Substitutions in a nanobody designed against Msr2443

The target is the Msr2443 protein, or possibly one domain of it, and the binder is a nanobody (VHH) of 123 residues.

Target sequence: MVSEPTVADATNRIYESLQADNADLDAHIATLKAALAREGLKQAVFDPARLAQNNRSGRKLMQAYFRQRGVTVKYSAS

Starting nanobody: QVQLVESGGALVQPGGSLRLSCAASGFTFSSYNMRWYRQAPGKEREWVAGIIARSDFTSYEDSVKGRFTISRDDARNTVYLQMNSLKPEDTAVYYCAALPKNSGIFRPEHNYWGQGTQVTVSS

Predicted complex (target, then binder):
């Protein structure tokens, strides 16, 4: 039986998408949003060390982009 | 000036292995994300693998997971692609690319590209 993607699964797909020139990024964000709702979570947490861009402006742009698509992003301690 | 030079491409039989190298100069190599792309005839260039600067994090396109390994040697300014269990569909020109770590996620700055190395997998 194939289960629905978890928040961790969707987060990993997003790390890969960002390295792959944003391939299918909007679809992966939608998947993440659905997973957050199923798991009762209000925010997605990303590890900045895994981001293709790891600077303050890039992290702010990511937060804005995801918020426009209904996902609140936070970053873990680096 | 930035220079990326790929090498190691060859003709190989299905099931074989190759190791590609990409020698970099003209920038602070340890500060750049490095990636491999490939382009088969008549197809668009596609991302294959990436390695984040100063991190152990690597990622792979689904069709090469478990068969290809990206690695880097910051002392030699070189990124590698170890390709195992090669298949005819892996036939392509392979390019390395360098992206500065400060490149924006949604406003990517200029990538630096090599000229490519040909990998041909056929019996």

The site is largely helical, with target loops at Ala20 to Asn22 and Leu51 to Asn55. It offers charged and polar residues such as Glu16, Gln19, Asp21 and Arg50, along with a hydrophobic patch around Leu61, Met62 and Tyr65. The nanobody meets it with its framework and its three binding loops, CDR1 to CDR3. Numbering is sequential along each chain and follows no antibody scheme.

Nothing here is measured: the structures are predictions, and every statement about binding is inferred from them. Each trial alters the best design so far, called the parent, and is compared with it.

Trial 1. Binder Asn111, in CDR3, has no lasting contact with the target. What does the substitution N111K do?

Result: Predicted affinity increases greatly, and this variant becomes the parent. Lys111 forms a salt bridge with target Asp21. The longer, positive side chain probably reaches a carboxylate that asparagine cannot.

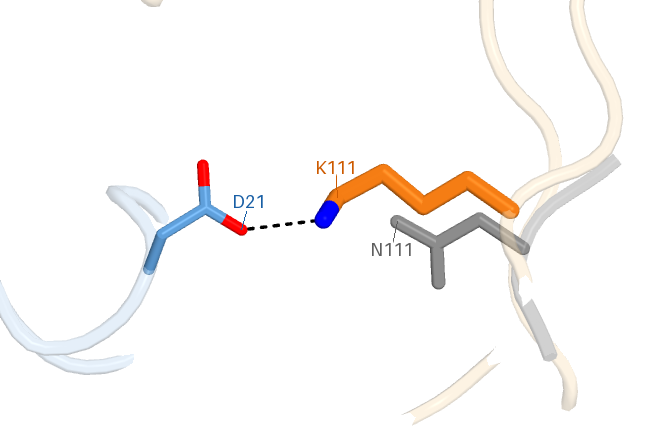
N111K beside target Asp21, with the old side chain in gray, the new one in orange and the target in blue. Only one of the repeated predictions is pictured each time, with dashes for its possible hydrogen bonds; the text follows the consensus of the predictions, so the two can differ.

Trial 2. In CDR3, binder Phe106 rests against target Leu61, Met62 and Tyr65, while Lys111 pairs with target Asp21. How do F106Y and K111H fare together?

Result: The variant underperforms the parent by a wide margin in silico. Tyr106 leaves the hydrophobic patch for target Gln53, and His111 makes a hydrogen bond in place of the salt bridge. Binder Tyr37 also stops packing against Asp21. Either substitution could be responsible.

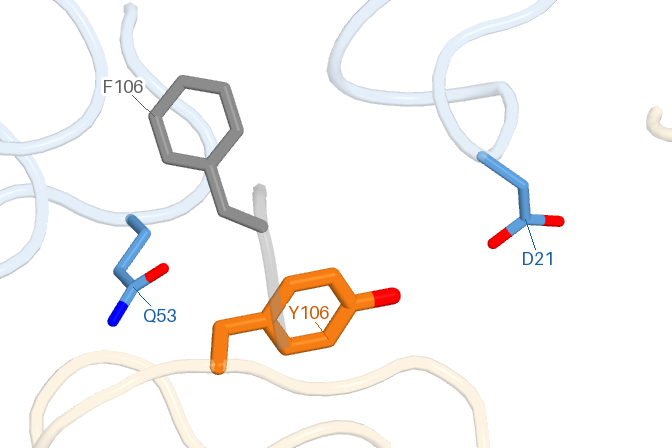
F106Y with target Asp21 and Gln53, the old binder laid onto the new pose.

Trial 3. Binder Arg54, in CDR2, makes no consistent contact with the target. What happens when R54G removes its side chain?

Result: Predicted affinity is essentially unchanged, and the parent stays. Gly54 has no steady partner either, which suggests that the arginine adds little to the interface.

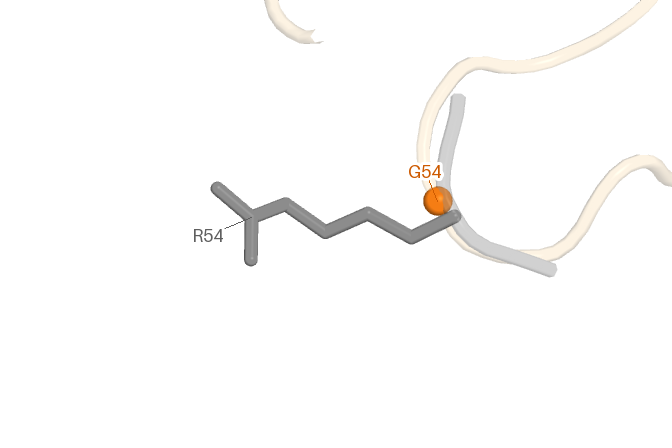
R54G, with no target residue near enough to draw.

Trial 4. The backbone of binder Asn102, in CDR3, hydrogen-bonds to target Gln53. What is the effect of N102D?

Result: The variant is level with the parent in silico and is not kept. Asp102 retains the bond, as expected for a main-chain contact. Nearby, binder Ile105 gains packing against target Gln53, and binder Phe106 against target Leu25, without evident benefit.

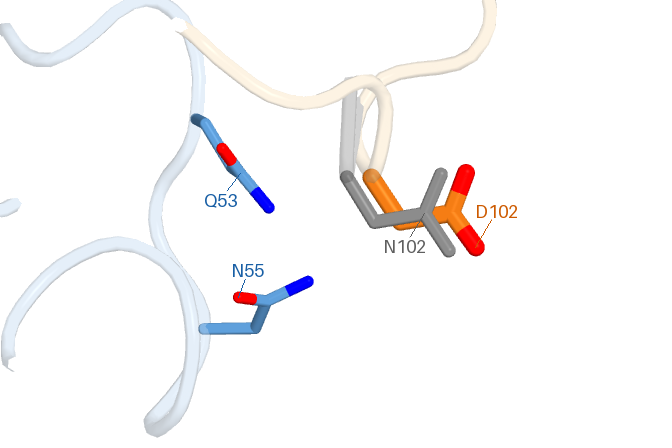
N102D with target Gln53 and Asn55.

Trial 5. Binder Phe57, in CDR2, lies against target Tyr15 and Arg50. What follows from F57M?

Result: Predicted affinity decreases sharply, and the nanobody can no longer be placed reliably on the target. A flat ring may fit against tyrosine and arginine better than flexible methionine does, though there are no dependable new contacts to confirm this.

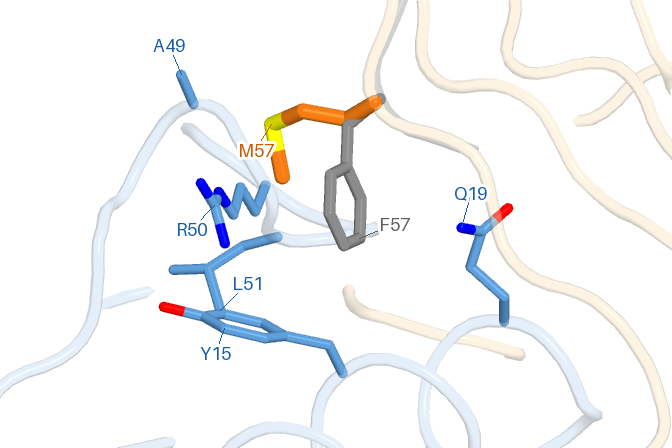
F57M laid onto the parent's pose, near target Tyr15, Gln19 and Arg50.

Trial 6. F57Y adds a hydroxyl to the same binder ring, which touches target Tyr15 and Arg50. How does it compare?

Result: It underperforms in silico, so Phe57 stays. Tyr57 packs against Arg50 and hydrogen-bonds to it, but loses Tyr15. Accommodating the hydroxyl may shift the ring into a less favorable position.

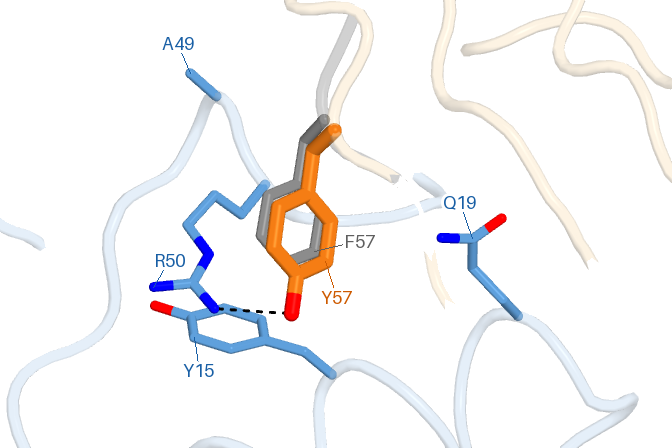
F57Y among target Tyr15, Gln19, Ala49 and Arg50.

Trial 7. Binder Ser103, in CDR3, only grazes target Ala52 and Gln53. What does S103D bring?

Result: Predicted affinity holds steady, and the parent is retained. Aspartate brushes target Gln53, Asn55, Ser57, Gly58 and Leu61. None offers a positive charge, which may be why the carboxylate gains nothing.

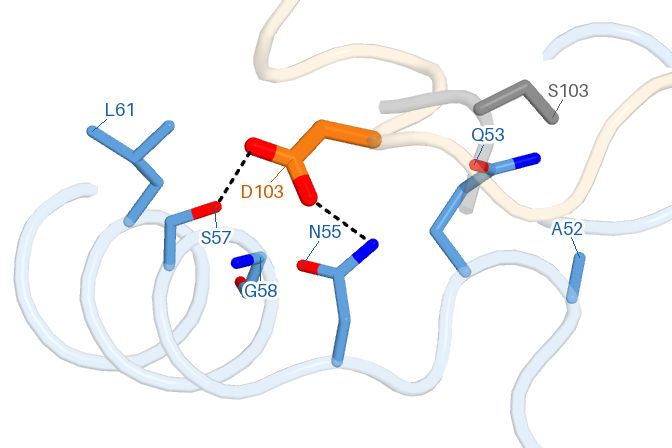
S103D with target Ala52, Gln53, Asn55, Ser57, Gly58 and Leu61.

Trial 8. In the parent, CDR3 residue Ile105 touches target Asn22 and hydrogen-bonds to it through the binder backbone. What comes of shortening it with I105V?

Result: The two designs perform alike in silico, and Ile105 stays. Val105 sits against target Leu18 and Gln53, its backbone bonding to the latter, while binder Phe106 picks up target Leu25. The loop seems to trade one set of contacts for a comparable one.

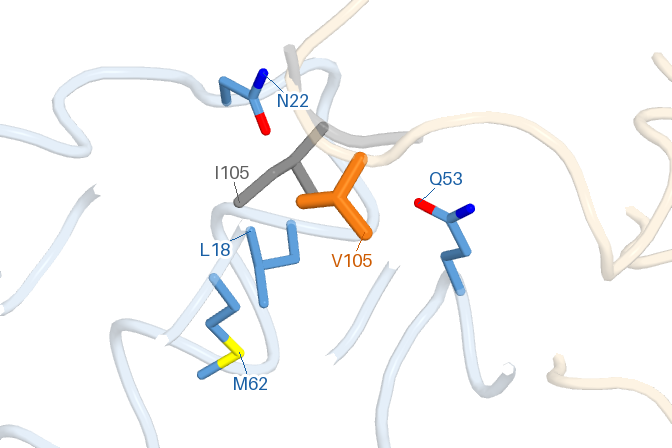
I105V with target Leu18, Asn22, Gln53 and Met62.

Trial 9. S103Q puts a longer, neutral side chain where binder Ser103 skims target Ala52 and Gln53. What is the outcome?

Result: There is no clear change in predicted affinity, and the substitution is set aside. Gln103 makes only glancing contact with Gln53, so this side chain appears to matter little.

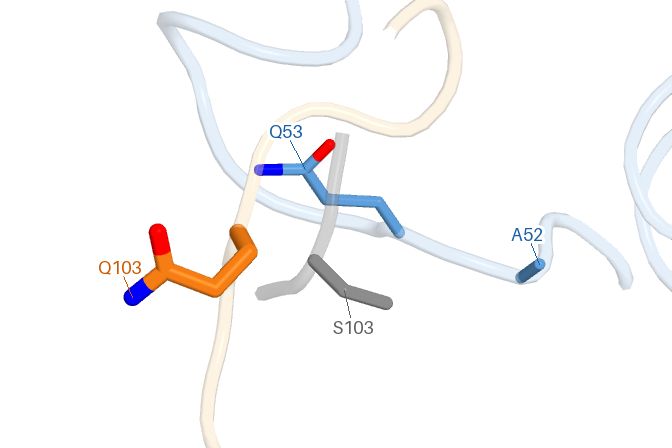
S103Q beside target Ala52 and Gln53.

Trial 10. Binder Phe57 contacts target Tyr15 and Arg50, and binder Ile105 contacts target Asn22. What do F57A and I105T do in combination?

Result: Predicted affinity decreases. Ala57 keeps only Arg50, while Thr105 meets target Leu61 and bonds through its backbone to target Gln53. The backbone of binder Asn102 switches from target Gln53 to Asn55, and binder Phe106 gains target Leu25. Losing the ring at 57 is a plausible cause, but neither substitution is tested alone.

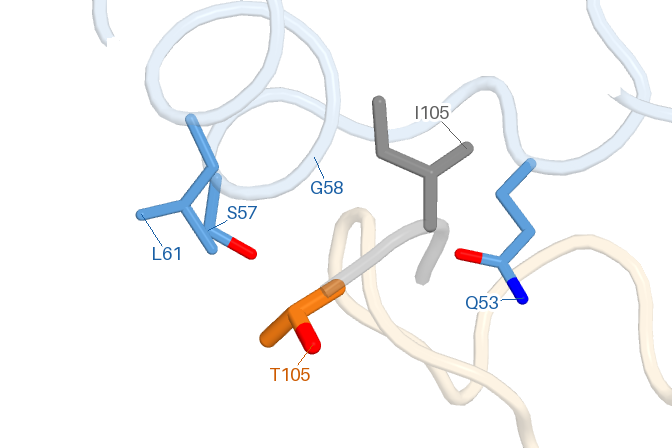
I105T with target Gln53, Ser57, Gly58 and Leu61, the old binder laid onto the new pose.

Trial 11. Binder Lys111 forms a salt bridge with target Asp21. How does the design respond to K111D?

Result: The variant underperforms severely in silico, with no trustworthy bound arrangement. Aspartate removes the bridge and would face a like charge, so repulsion is a likely factor. Together with trial 1, this points to a preference for positive charge here.

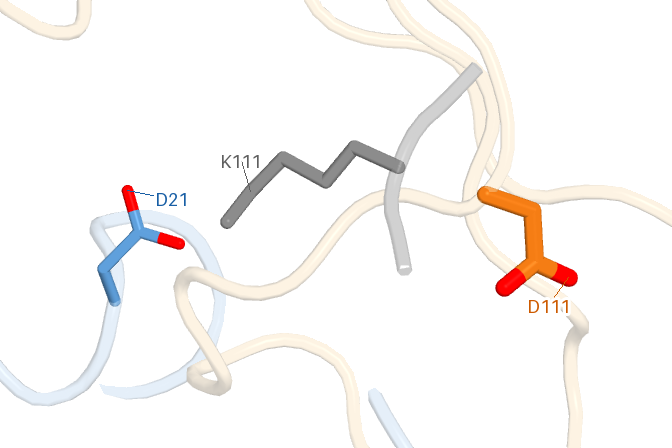
K111D laid onto the parent's pose, beside target Asp21.

Trial 12. Binder Ser55, in CDR2, nestles against target Ala49 and hydrogen-bonds to its backbone. Binder Lys101, in CDR3, lightly touches target Ala52, Gln53 and Asn54. What happens with S55I and K101W?

Result: Predicted affinity decreases steeply, and the binding geometry becomes uncertain. Isoleucine cannot make the serine's hydrogen bond, and tryptophan may crowd the target loop. The trial does not separate these effects.

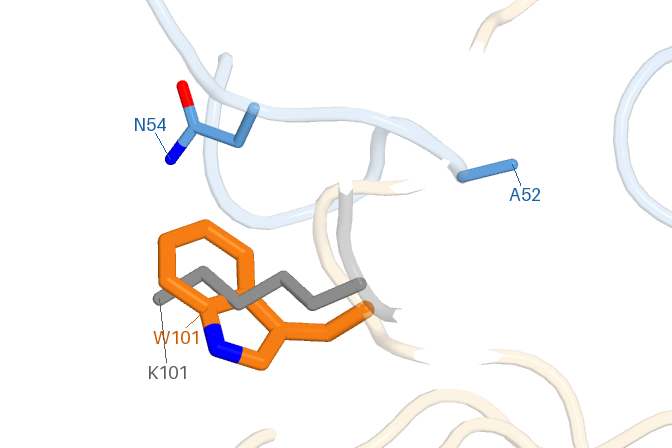
K101W with target Ala52 and Asn54.

Trial 13. Binder Phe57 leans on target Tyr15 and Arg50, and the binder backbone at Asn102 bonds to target Gln53. How do F57Y and N102D behave as a pair?

Result: The pair underperforms the parent in silico. Tyr57 again bonds to Arg50 and loses Tyr15, while Asp102 only skirts target Gln53 and Asn55. New contacts from binder Ser59 to target Gln19 and from binder Lys101 to target Asn55 do not compensate. Trials 4 and 6 make F57Y the likelier cause.

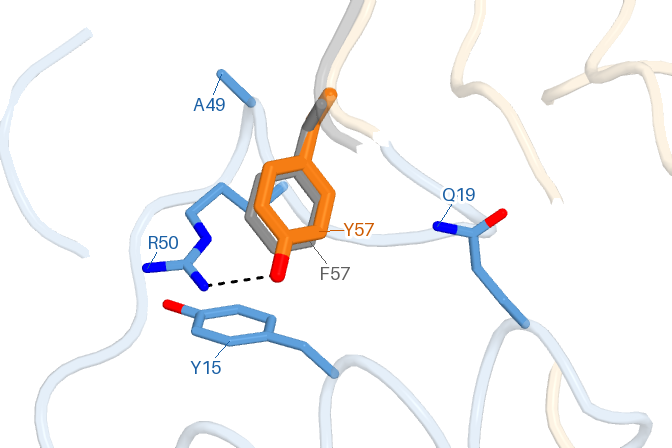
F57Y with target Tyr15, Gln19, Ala49 and Arg50.

Trial 14. Binder Thr58, in CDR2, just reaches target Gln19, and binder Phe106 covers target Leu61, Met62 and Tyr65. What is the effect of T58P with F106R?

Result: Predicted affinity stays about the same, and neither substitution is carried forward. Pro58 remains marginal, and Arg106 keeps only Tyr65. Binder Ser59 gains packing against Gln19, while binder Phe57 loses target Tyr15. The contacts do not explain why this costs so little, and they caution against attributing the results at position 57 to Tyr15 alone.

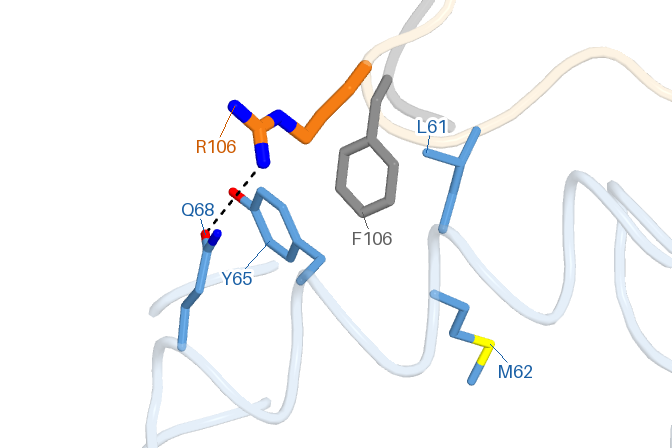
F106R with target Leu61, Met62, Tyr65 and Gln68.

Trial 15. Binder Arg54 has no stable target partner, and binder Ile105 engages target Asn22 through packing and a backbone hydrogen bond. What do R54G and I105D do together?

Result: The variant outperforms the parent in silico and replaces it, carrying both substitutions forward. Gly54 still lacks a partner, and Asp105 lies against target Leu61. New hydrogen bonds join binder Arg35 to the backbone of target Leu18, the binder backbone at Pro100 to target Gln53, and the backbones of binder Lys101 and target Asn54. Since R54G alone is neutral, I105D probably contributes, perhaps by reseating CDR3, although it may need the glycine too.

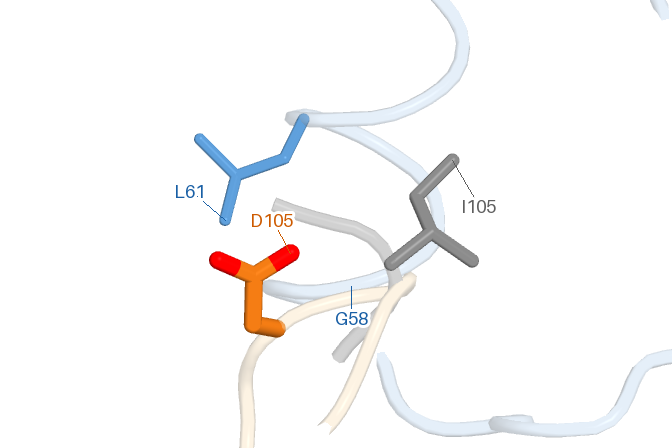
I105D with target Gly58 and Leu61, the old binder laid onto the new pose.

Trial 16. Binder Asp105 now touches target Leu61. What happens when D105N removes its charge?

Result: The variant roughly ties with the parent in silico, so Asp105 stays. Asn105 packs against target Leu18 and Asn22 and hydrogen-bonds with both and with target Gln53. Other packing shifts, and the recently gained bonds from binder Arg35 and Pro100 disappear. Gains and losses may cancel, and negative charge seems unnecessary here.

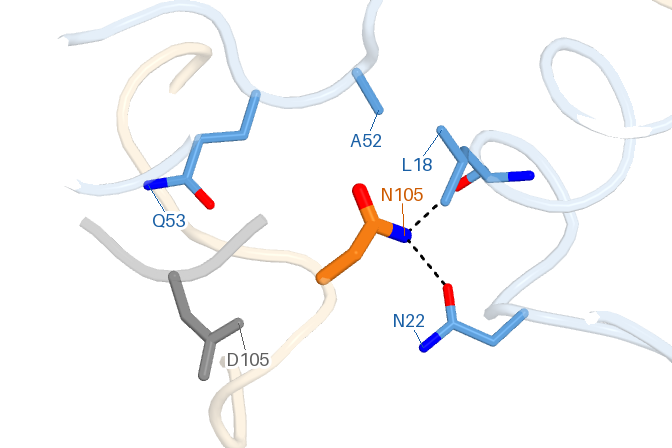
D105N with target Leu18, Asn22, Ala52 and Gln53, the old binder laid onto the new pose.

Trial 17. Binder Gly104, in CDR3, makes faint contact with target Gln53, Asn55, Ser57 and Gly58. How does G104L fare?

Result: A large decrease in predicted affinity follows, and no convincing complex emerges. There may be no room for leucine, or the loop may need a backbone shape that glycine adopts more easily.

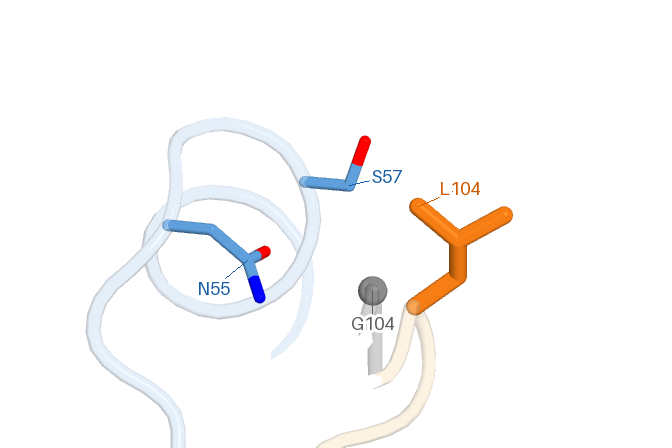
G104L beside target Asn55 and Ser57.

Trial 18. Binder Ser55 sits against target Ala49 and hydrogen-bonds to its backbone. What does S55L do?

Result: The variant underperforms heavily in silico, and its position on the target is unresolved. Like isoleucine in trial 12, leucine adds bulk and lacks a hydroxyl, suggesting that this spot suits a small hydrogen-bonding residue.

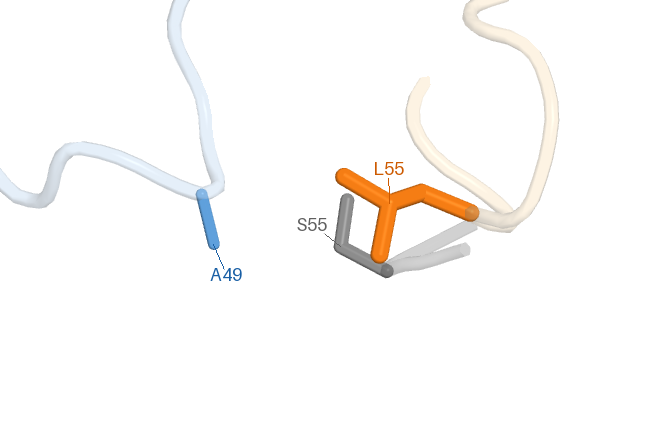
S55L beside target Ala49.

The best design overall comes from trial 15 and carries R54G, I105D and N111K. It far outperforms the starting nanobody in silico, and its interface is predicted with moderate confidence.

Final nanobody: QVQLVESGGALVQPGGSLRLSCAASGFTFSSYNMRWYRQAPGKEREWVAGIIAGSDFTSYEDSVKGRFTISRDDARNTVYLQMNSLKPEDTAVYYCAALPKNSGDFRPEHKYWGQGTQVTVSS

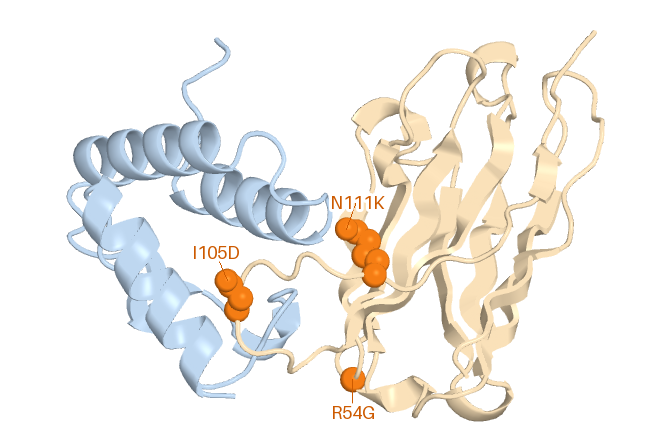
The whole final complex, with the target in pale blue, the binder in pale orange and the side chains that differ from the start as orange spheres.

What does this target want from a binder? The predictions most clearly favor a positive side chain at binder position 111, where lysine joins binder Arg35 and Tyr37 around target Asp21. Binder Trp47, Ile52 and Ser59 surround target Gln19, and binder Asn33 bonds to the backbone of target Ala52, though these supporting residues are untested. In CDR2, the predictions favor a small hydrogen-bonding serine at 55 and an unsubstituted phenyl ring at 57.

In CDR3, they favor glycine at 104 and, with Gly54 present, a short polar aspartate or asparagine at 105. In the final design, this loop's backbone bonds to target Gln53 and Asn54. Binder Phe106 covers the target's hydrophobic patch, although arginine is tolerated there alongside T58P. The single substitutions tried at binder positions 54, 102 and 103 make little computed difference. The changes to avoid in the binder, according to the predictions, are negative charge at 111, bulky hydrophobic residues at 55 or 104, and replacement of Phe57.